Scientist: The target is the host attachment protein from Atribacteria bacterium: MEKLFGLWVDHEKAIIVSLIDGSHKVTNVESDIEGRFRLKGGSRSNTPWGIQSATSESKRDFRYIKHLNIYFQHIIDLLKDAKQIYIFGPGEAKFELKKKIEKNNILLDKISDIETTDKLTEPQIVAKVKKYFEEE

The starting nanobody, numbered sequentially along its chain: QVQLQESGGGLVQPGGSLRLSCTASESLDGFDIYGWYRQISGKERELVARIIEFLDITDYSDSVKGRFTITRDNTKNTVYLQMNSLKRGDTAVYYCNAVGLGVIPDEDIWGQGTQVTVSS

Backbone model:
Amino acid sequence: MEKLFGLWVDHEKAIIVSLIDGSHKVTNVESDIEGRFRLKGGSRSNTPWGIQSATSESKRDFRYIKHLNIYFQHIIDLLKDAKQIYIFGPGEAKFELKKKIEKNNILLDKISDIETTDKLTEPQIVAKVKKYFEEE
Amino acid sequence: QVQLQESGGGLVQPGGSLRLSCTASESLDGFDIYGWYRQISGKERELVARIIEFLDITDYSDSVKGRFTITRDNTKNTVYLQMNSLKRGDTAVYYCNAVGLGVIPDEDIWGQGTQVTVSS
Repeated sequence: MEKLFGLWVDHEKAIIVSLIDGSHKVTNVESDIEGRFRLKGGSRSNTPWGIQSATSESKRDFRYIKHLNIYFQHIIDLLKDAKQIYIFGPGEAKFELKKKIEKNNILLDKISDIETTDKLTEPQIVAKVKKYFEEE
Repeated sequence: QVQLQESGGGLVQPGGSLRLSCTASESLDGFDIYGWYRQISGKERELVARIIEFLDITDYSDSVKGRFTITRDNTKNTVYLQMNSLKRGDTAVYYCNAVGLGVIPDEDIWGQGTQVTVSS
């Protein structure tokens, strides 16, 4: 059975709402990122995973990138049966997740909308997802 | 597997410009990080520039910042390095690199390198 998904996402967590046959299910995914730093467009070692020694800042940046990739991959795994995906959230995470999804041939054309929103409570997120797909 | 081929190297005078190209034999859709590295004679290979695509981040080493620009053409499976205001210290073999992030192990591929020589 194909599912309609809406999700609120930032760099710390995703709240995923699936709709099927008039009911809904909420799944929470939390990032392993402790929120202590964000990757900037700064210096890097000679390789991303470098045998050539990186500075401690560069090693931290690789850990951040890998943790963020693991987090987005967990979200993508939960979306495997999607018919449509509606993504929203307050910052850059939704656009970064969209780019990861677009590399997945199965999900490439399933994103129906992406929207910038403020921080929302779980009930608000559920209501927003239900409203979006009722108007579809 | 996917192979990377660099081109555009050569001899140029100080202050001059070159554009390096790195073309993939197949789609780079499984890759997340694209970069240029260089090896100056007698030194270890060092990062020049990289793109971390899903984060929209572009990194440059301090020695090239403001002079070099990395770009990617998604439709041509090609990564470019525009090198302006070249200095003698930029003389090196330049290597293209692509990295696919995975759980373990990451995919990591390299081109064969192209020589850039800055000399009057």

Colleague: The structures and outcomes we discuss are computed predictions, plausible but not verified by measurement.

Scientist: The first trial is L55→Y. The binder's L55, in CDR2, rests against target L39, L68 and E96. Say whether this raises predicted binding.

Colleague: It doesn't; it lowers it. The model finds no reliable placement for the variant. Tyrosine's rigid ring may be too bulky for the space leucine fills.

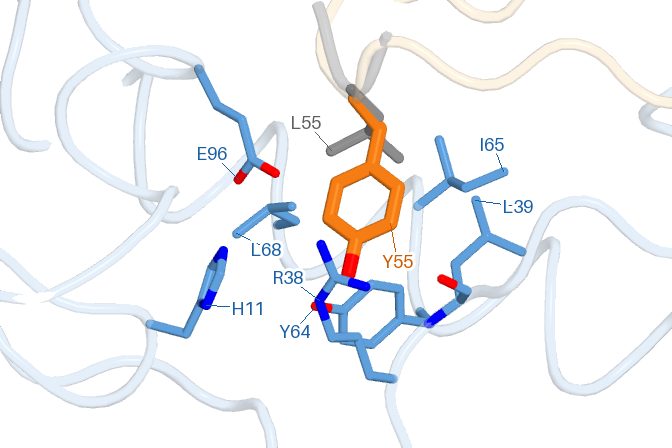
L55→Y laid onto the earlier pose near target L39, L68 and E96, with the old side chain gray, the new one orange and target residues blue. These views use one predicted model apiece and draw its polar contacts as dashes; the text counts only contacts that most of the models share.

Scientist: I33, in CDR1, has no stable contact, while D59, in CDR2, lies against target G42. Is I33→W + D59→L predicted to bind more tightly than the running best, still the starting design?

Colleague: No, less tightly. The binding position becomes uncertain. Added bulk or lost charge could be responsible, but this trial cannot separate them.

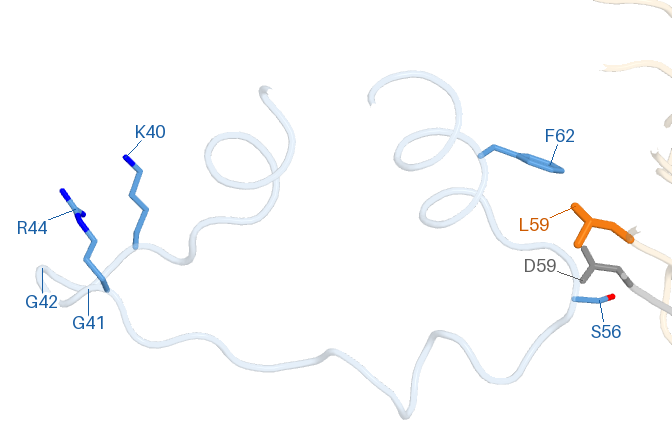
D59→L near target G41, G42 and R44.

Scientist: D29, in CDR1, grazes target K103, and I52, in CDR2, sits against target I65. In the model, does D29→S + I52→L tighten or loosen the complex?

Colleague: It loosens it, and no dependable pose emerges. Leucine branches differently and might fit target I65 less well, though the serine could also matter.

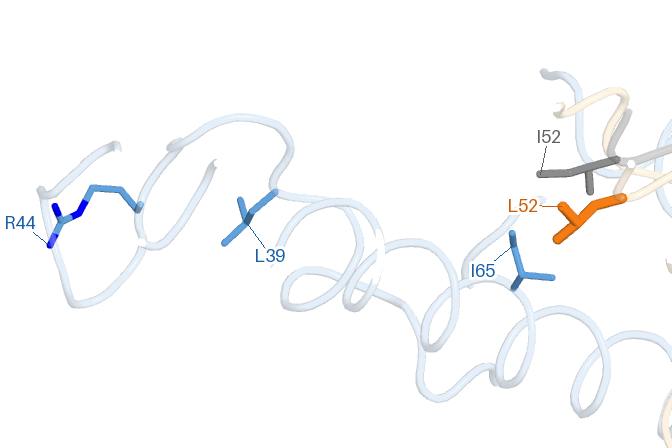
I52→L near target L39, R44 and I65.

Scientist: Take I52→M alone, at that same contact with target I65. Does predicted binding rise?

Colleague: It doesn't; it falls, again without a trustworthy pose. Both replacements are hydrophobic, so I infer that isoleucine's compact, branched shape matters here.

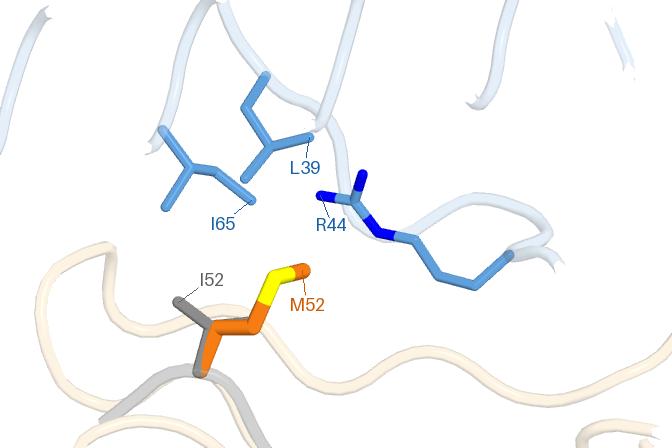
I52→M laid onto the earlier pose near target L39, R44 and I65.

Scientist: D29→E lengthens the side chain that grazes target K103. Should this variant bind more tightly than the running best?

Colleague: No, about as tightly in the prediction. The pose shifts, and E29 only brushes target K103 and N105. The extra reach yields no salt bridge, so we keep the starting design.

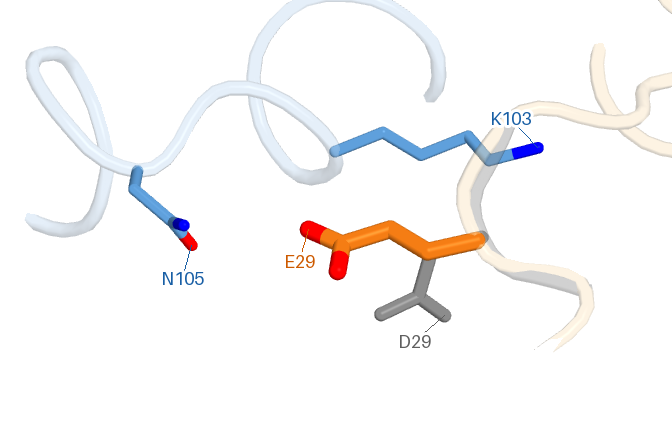
D29→E near target K103 and N105, with the old binder laid onto the new pose.

Scientist: D32, in CDR1, forms a salt bridge with target K100, and D56, in CDR2, lies against target K99. Does D32→N + D56→N tighten or loosen the modelled complex?

Colleague: Neither; it is about unchanged. N32 merely skims target I65, N69 and K103, and N56 has no lasting contact. As the pose shifts, binder V103 settles against target Q73 and binder L101 leaves target N69. That rearrangement may offset the lost salt bridge.

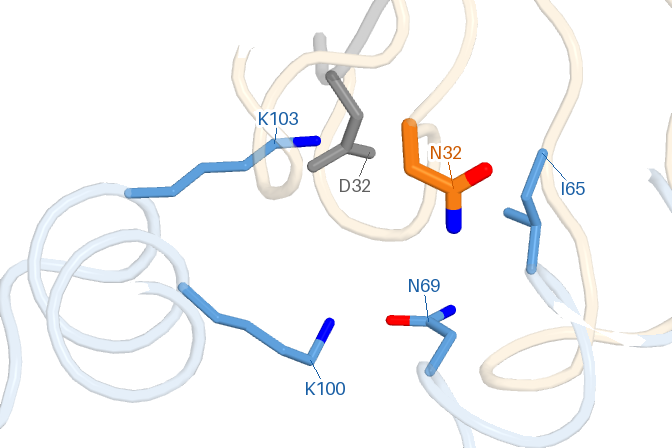
D32→N near target I65, N69, K100 and K103.

Scientist: Neither P105 nor D108, both in CDR3, holds a steady contact. Say whether P105→G + D108→E raises predicted binding.

Colleague: It does, and both mutations carry forward in the new running best. G105 still makes no stable contact, while E108 just reaches target W49. Glycine may free the loop and glutamate adds reach, but neither can be credited alone.

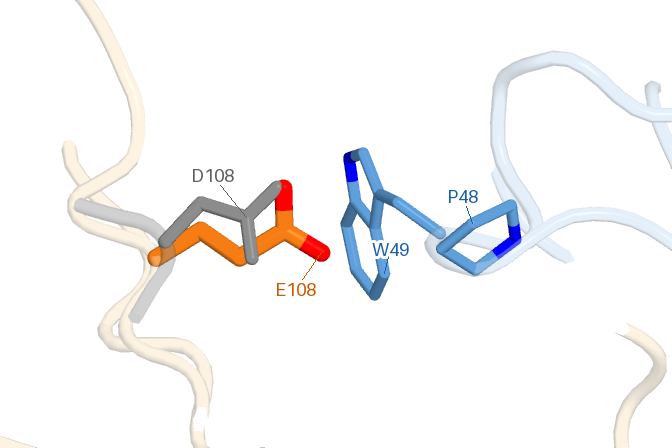
D108→E near target P48 and W49.

Scientist: D106, in CDR3, has a salt bridge with target K66. Is the D106→Y variant expected to bind more tightly than the running best?

Colleague: No, far less tightly, and the model cannot place it with confidence. Tyrosine removes the charge and adds bulk, which suggests that the lysine needs a small acidic partner.

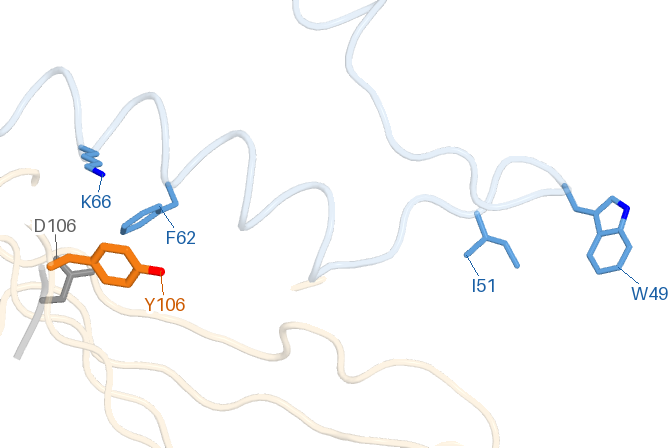
D106→Y near target W49, F62 and K66.

Scientist: Now L55→Y on this running best, where L55 nestles against target I65, L68 and E96. Does the modelled complex tighten or loosen?

Colleague: It loosens greatly, with no reliable pose. Tyrosine fares poorly on both backgrounds, which supports the idea of a space suited to leucine.

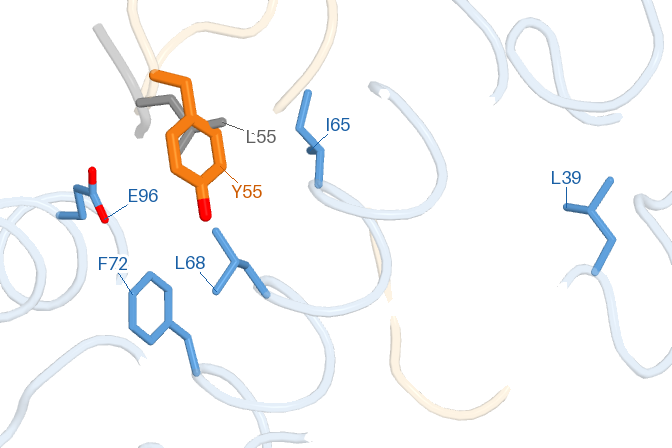
L55→Y near target I65, L68 and E96.

Scientist: D56 now forms a salt bridge with target K99, and binder V103, in CDR3, lightly touches target Q73. Does D56→E + V103→N raise predicted binding?

Colleague: It doesn't; it lowers it. In a shifted pose, E56 lies against target K99 and keeps the bridge, while N103 grazes target I70. Losing valine's nonpolar surface might hurt, but so might the longer acid.

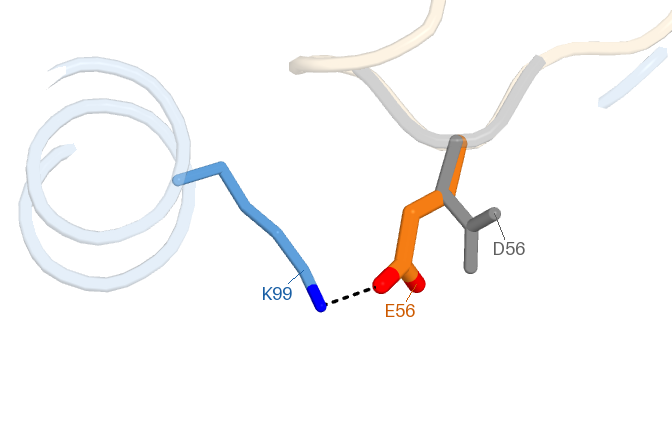
D56→E near target K99, with the old binder laid onto the new pose.

Scientist: F31, in CDR1, makes a backbone hydrogen bond to target K103, and N97, in CDR3, has no stable contact. Is F31→D + N97→I predicted to bind more tightly than the running best?

Colleague: No, much less tightly. The binder adopts a different pose, with D31 bridging to target K100 and I97 against target F62. Those contacts look attractive, but probably cannot repay the loss of the earlier arrangement. Either mutation could be the cause.

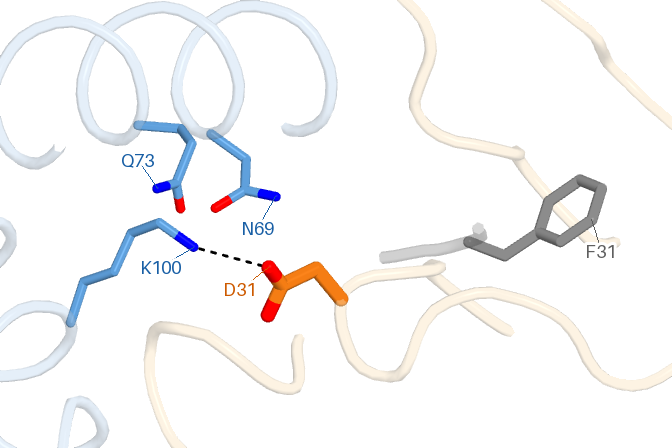
F31→D near target N69, Q73 and K100, with the old binder laid onto the new pose.

Scientist: Binder V103 has that faint contact with target Q73. In the model, does V103→I tighten or loosen the complex?

Colleague: Neither, to speak of. The pose shifts and isoleucine sits more fully against target Q73, but extra nonpolar surface beside a polar residue seems to earn little. Valine stays.

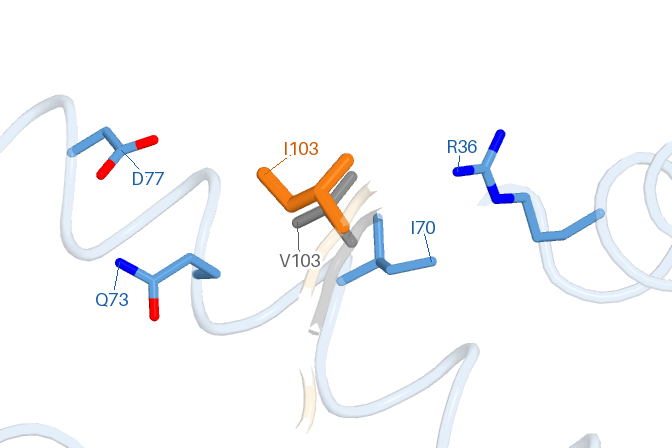
V103→I near target I70, Q73 and D77.

Scientist: D59 has no steady contact in the running best. Say whether D59→L alone raises predicted binding.

Colleague: It doesn't; binding is flat. The pose shifts, and leucine finds no partner either. This points to I33→W as the trouble in the earlier pair, although the background differs.

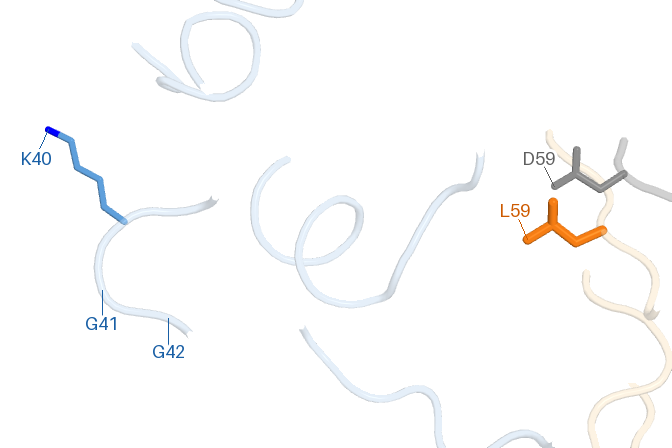
D59→L near target K40, G41 and G42.

Scientist: D29→N removes the charge from the residue brushing target K103. Is this variant expected to bind more tightly than the running best?

Colleague: Yes, more tightly, and it becomes the running best. N29 still only grazes target K103, the pose shifts, and binder F54 loses contact with target I65. The contacts don't explain the gain.

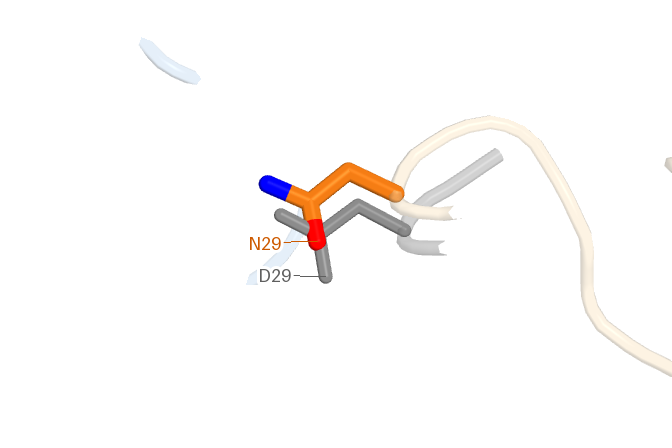
D29→N, with no target residue close enough to be drawn.

Scientist: I57, in CDR2, currently has no stable contact. Does I57→R tighten or loosen the modelled complex?

Colleague: It tightens it, so the mutation carries forward. R57 forms a salt bridge with target D61. The binder's framework also engages, with Y37 against target G50 and E44 hydrogen-bonded to target S53, and binder F54 regains target I65. The long, positive side chain probably reaches an acid that isoleucine could not use.

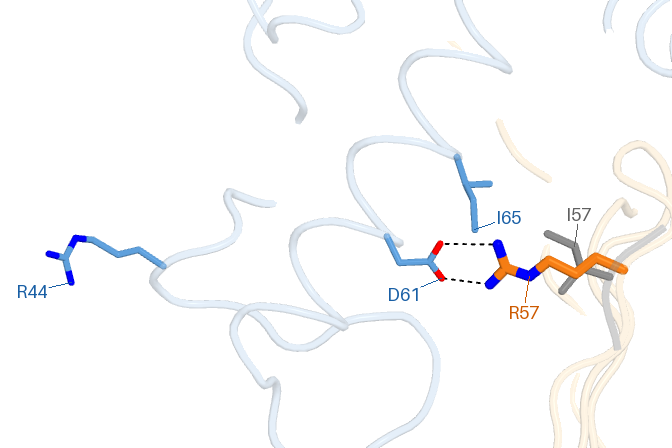
I57→R near target R44, D61 and I65.

Scientist: E53, in CDR2, has a salt bridge with target K103. Does E53→D raise predicted binding?

Colleague: It doesn't; binding stays about level. D53 bridges to both target K99 and K103, yet the added pairing brings no clear gain, perhaps because binder D56 already serves that K99. Glutamate stays.

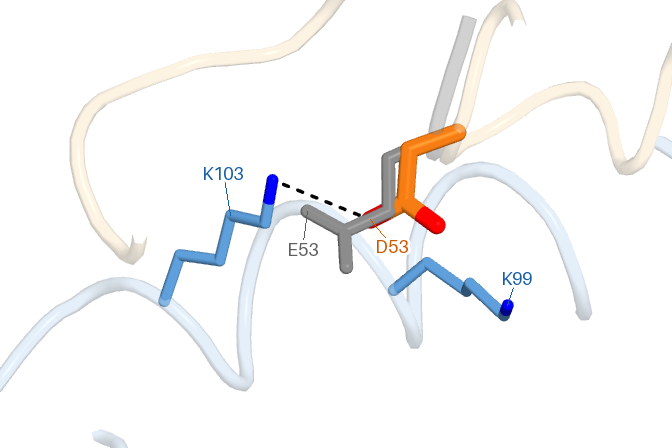
E53→D near target K99 and K103.

Scientist: Which design is best overall?

Colleague: The one carrying D29→N + I57→R + P105→G + D108→E. Its predicted binding is far better than the start's, and the model is confident of its interface.

Its sequence: QVQLQESGGGLVQPGGSLRLSCTASESLNGFDIYGWYRQISGKERELVARIIEFLDRTDYSDSVKGRFTITRDNTKNTVYLQMNSLKRGDTAVYYCNAVGLGVIGDEEIWGQGTQVTVSS

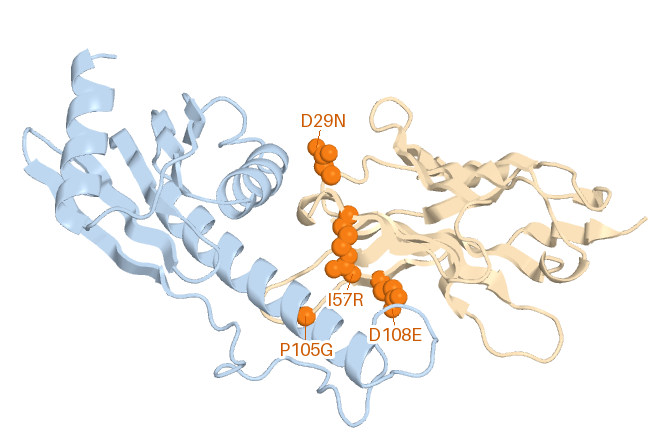
The whole final complex, with the target pale blue, the binder pale orange and side chains that differ from the start as orange spheres.

Scientist: What does this target want from a binder?

Colleague: The predictions favor a closely fitted hydrophobic core in CDR2: I52 against target I65, F54 against target I65, L68, F72 and K100, and leucine at 55 beside target E96.

Around it they favor complementary charges. Binder D106 pairs with target K66, an acid at 53 with target K103, and R57 with target D61. Binder D32 and D56 meet target K100 and K99, though neutralizing both was tolerated on the starting design. The binder's F31 backbone and Y34 also hydrogen-bond to target K103.

The target's loop at W49 and G50 is held by binder I33, V99, L101 and W110, with hydrogen bonds from binder Y37, D106 and E108. Neutral asparagine is favored at binder position 29, and glycine at 105 together with glutamate at 108.

The predictions argue against tyrosine at binder positions 55 and 106, methionine at 52 and, less certainly, leucine at 52 or tryptophan at 33. They also warn against chasing new contacts at the expense of the established pose.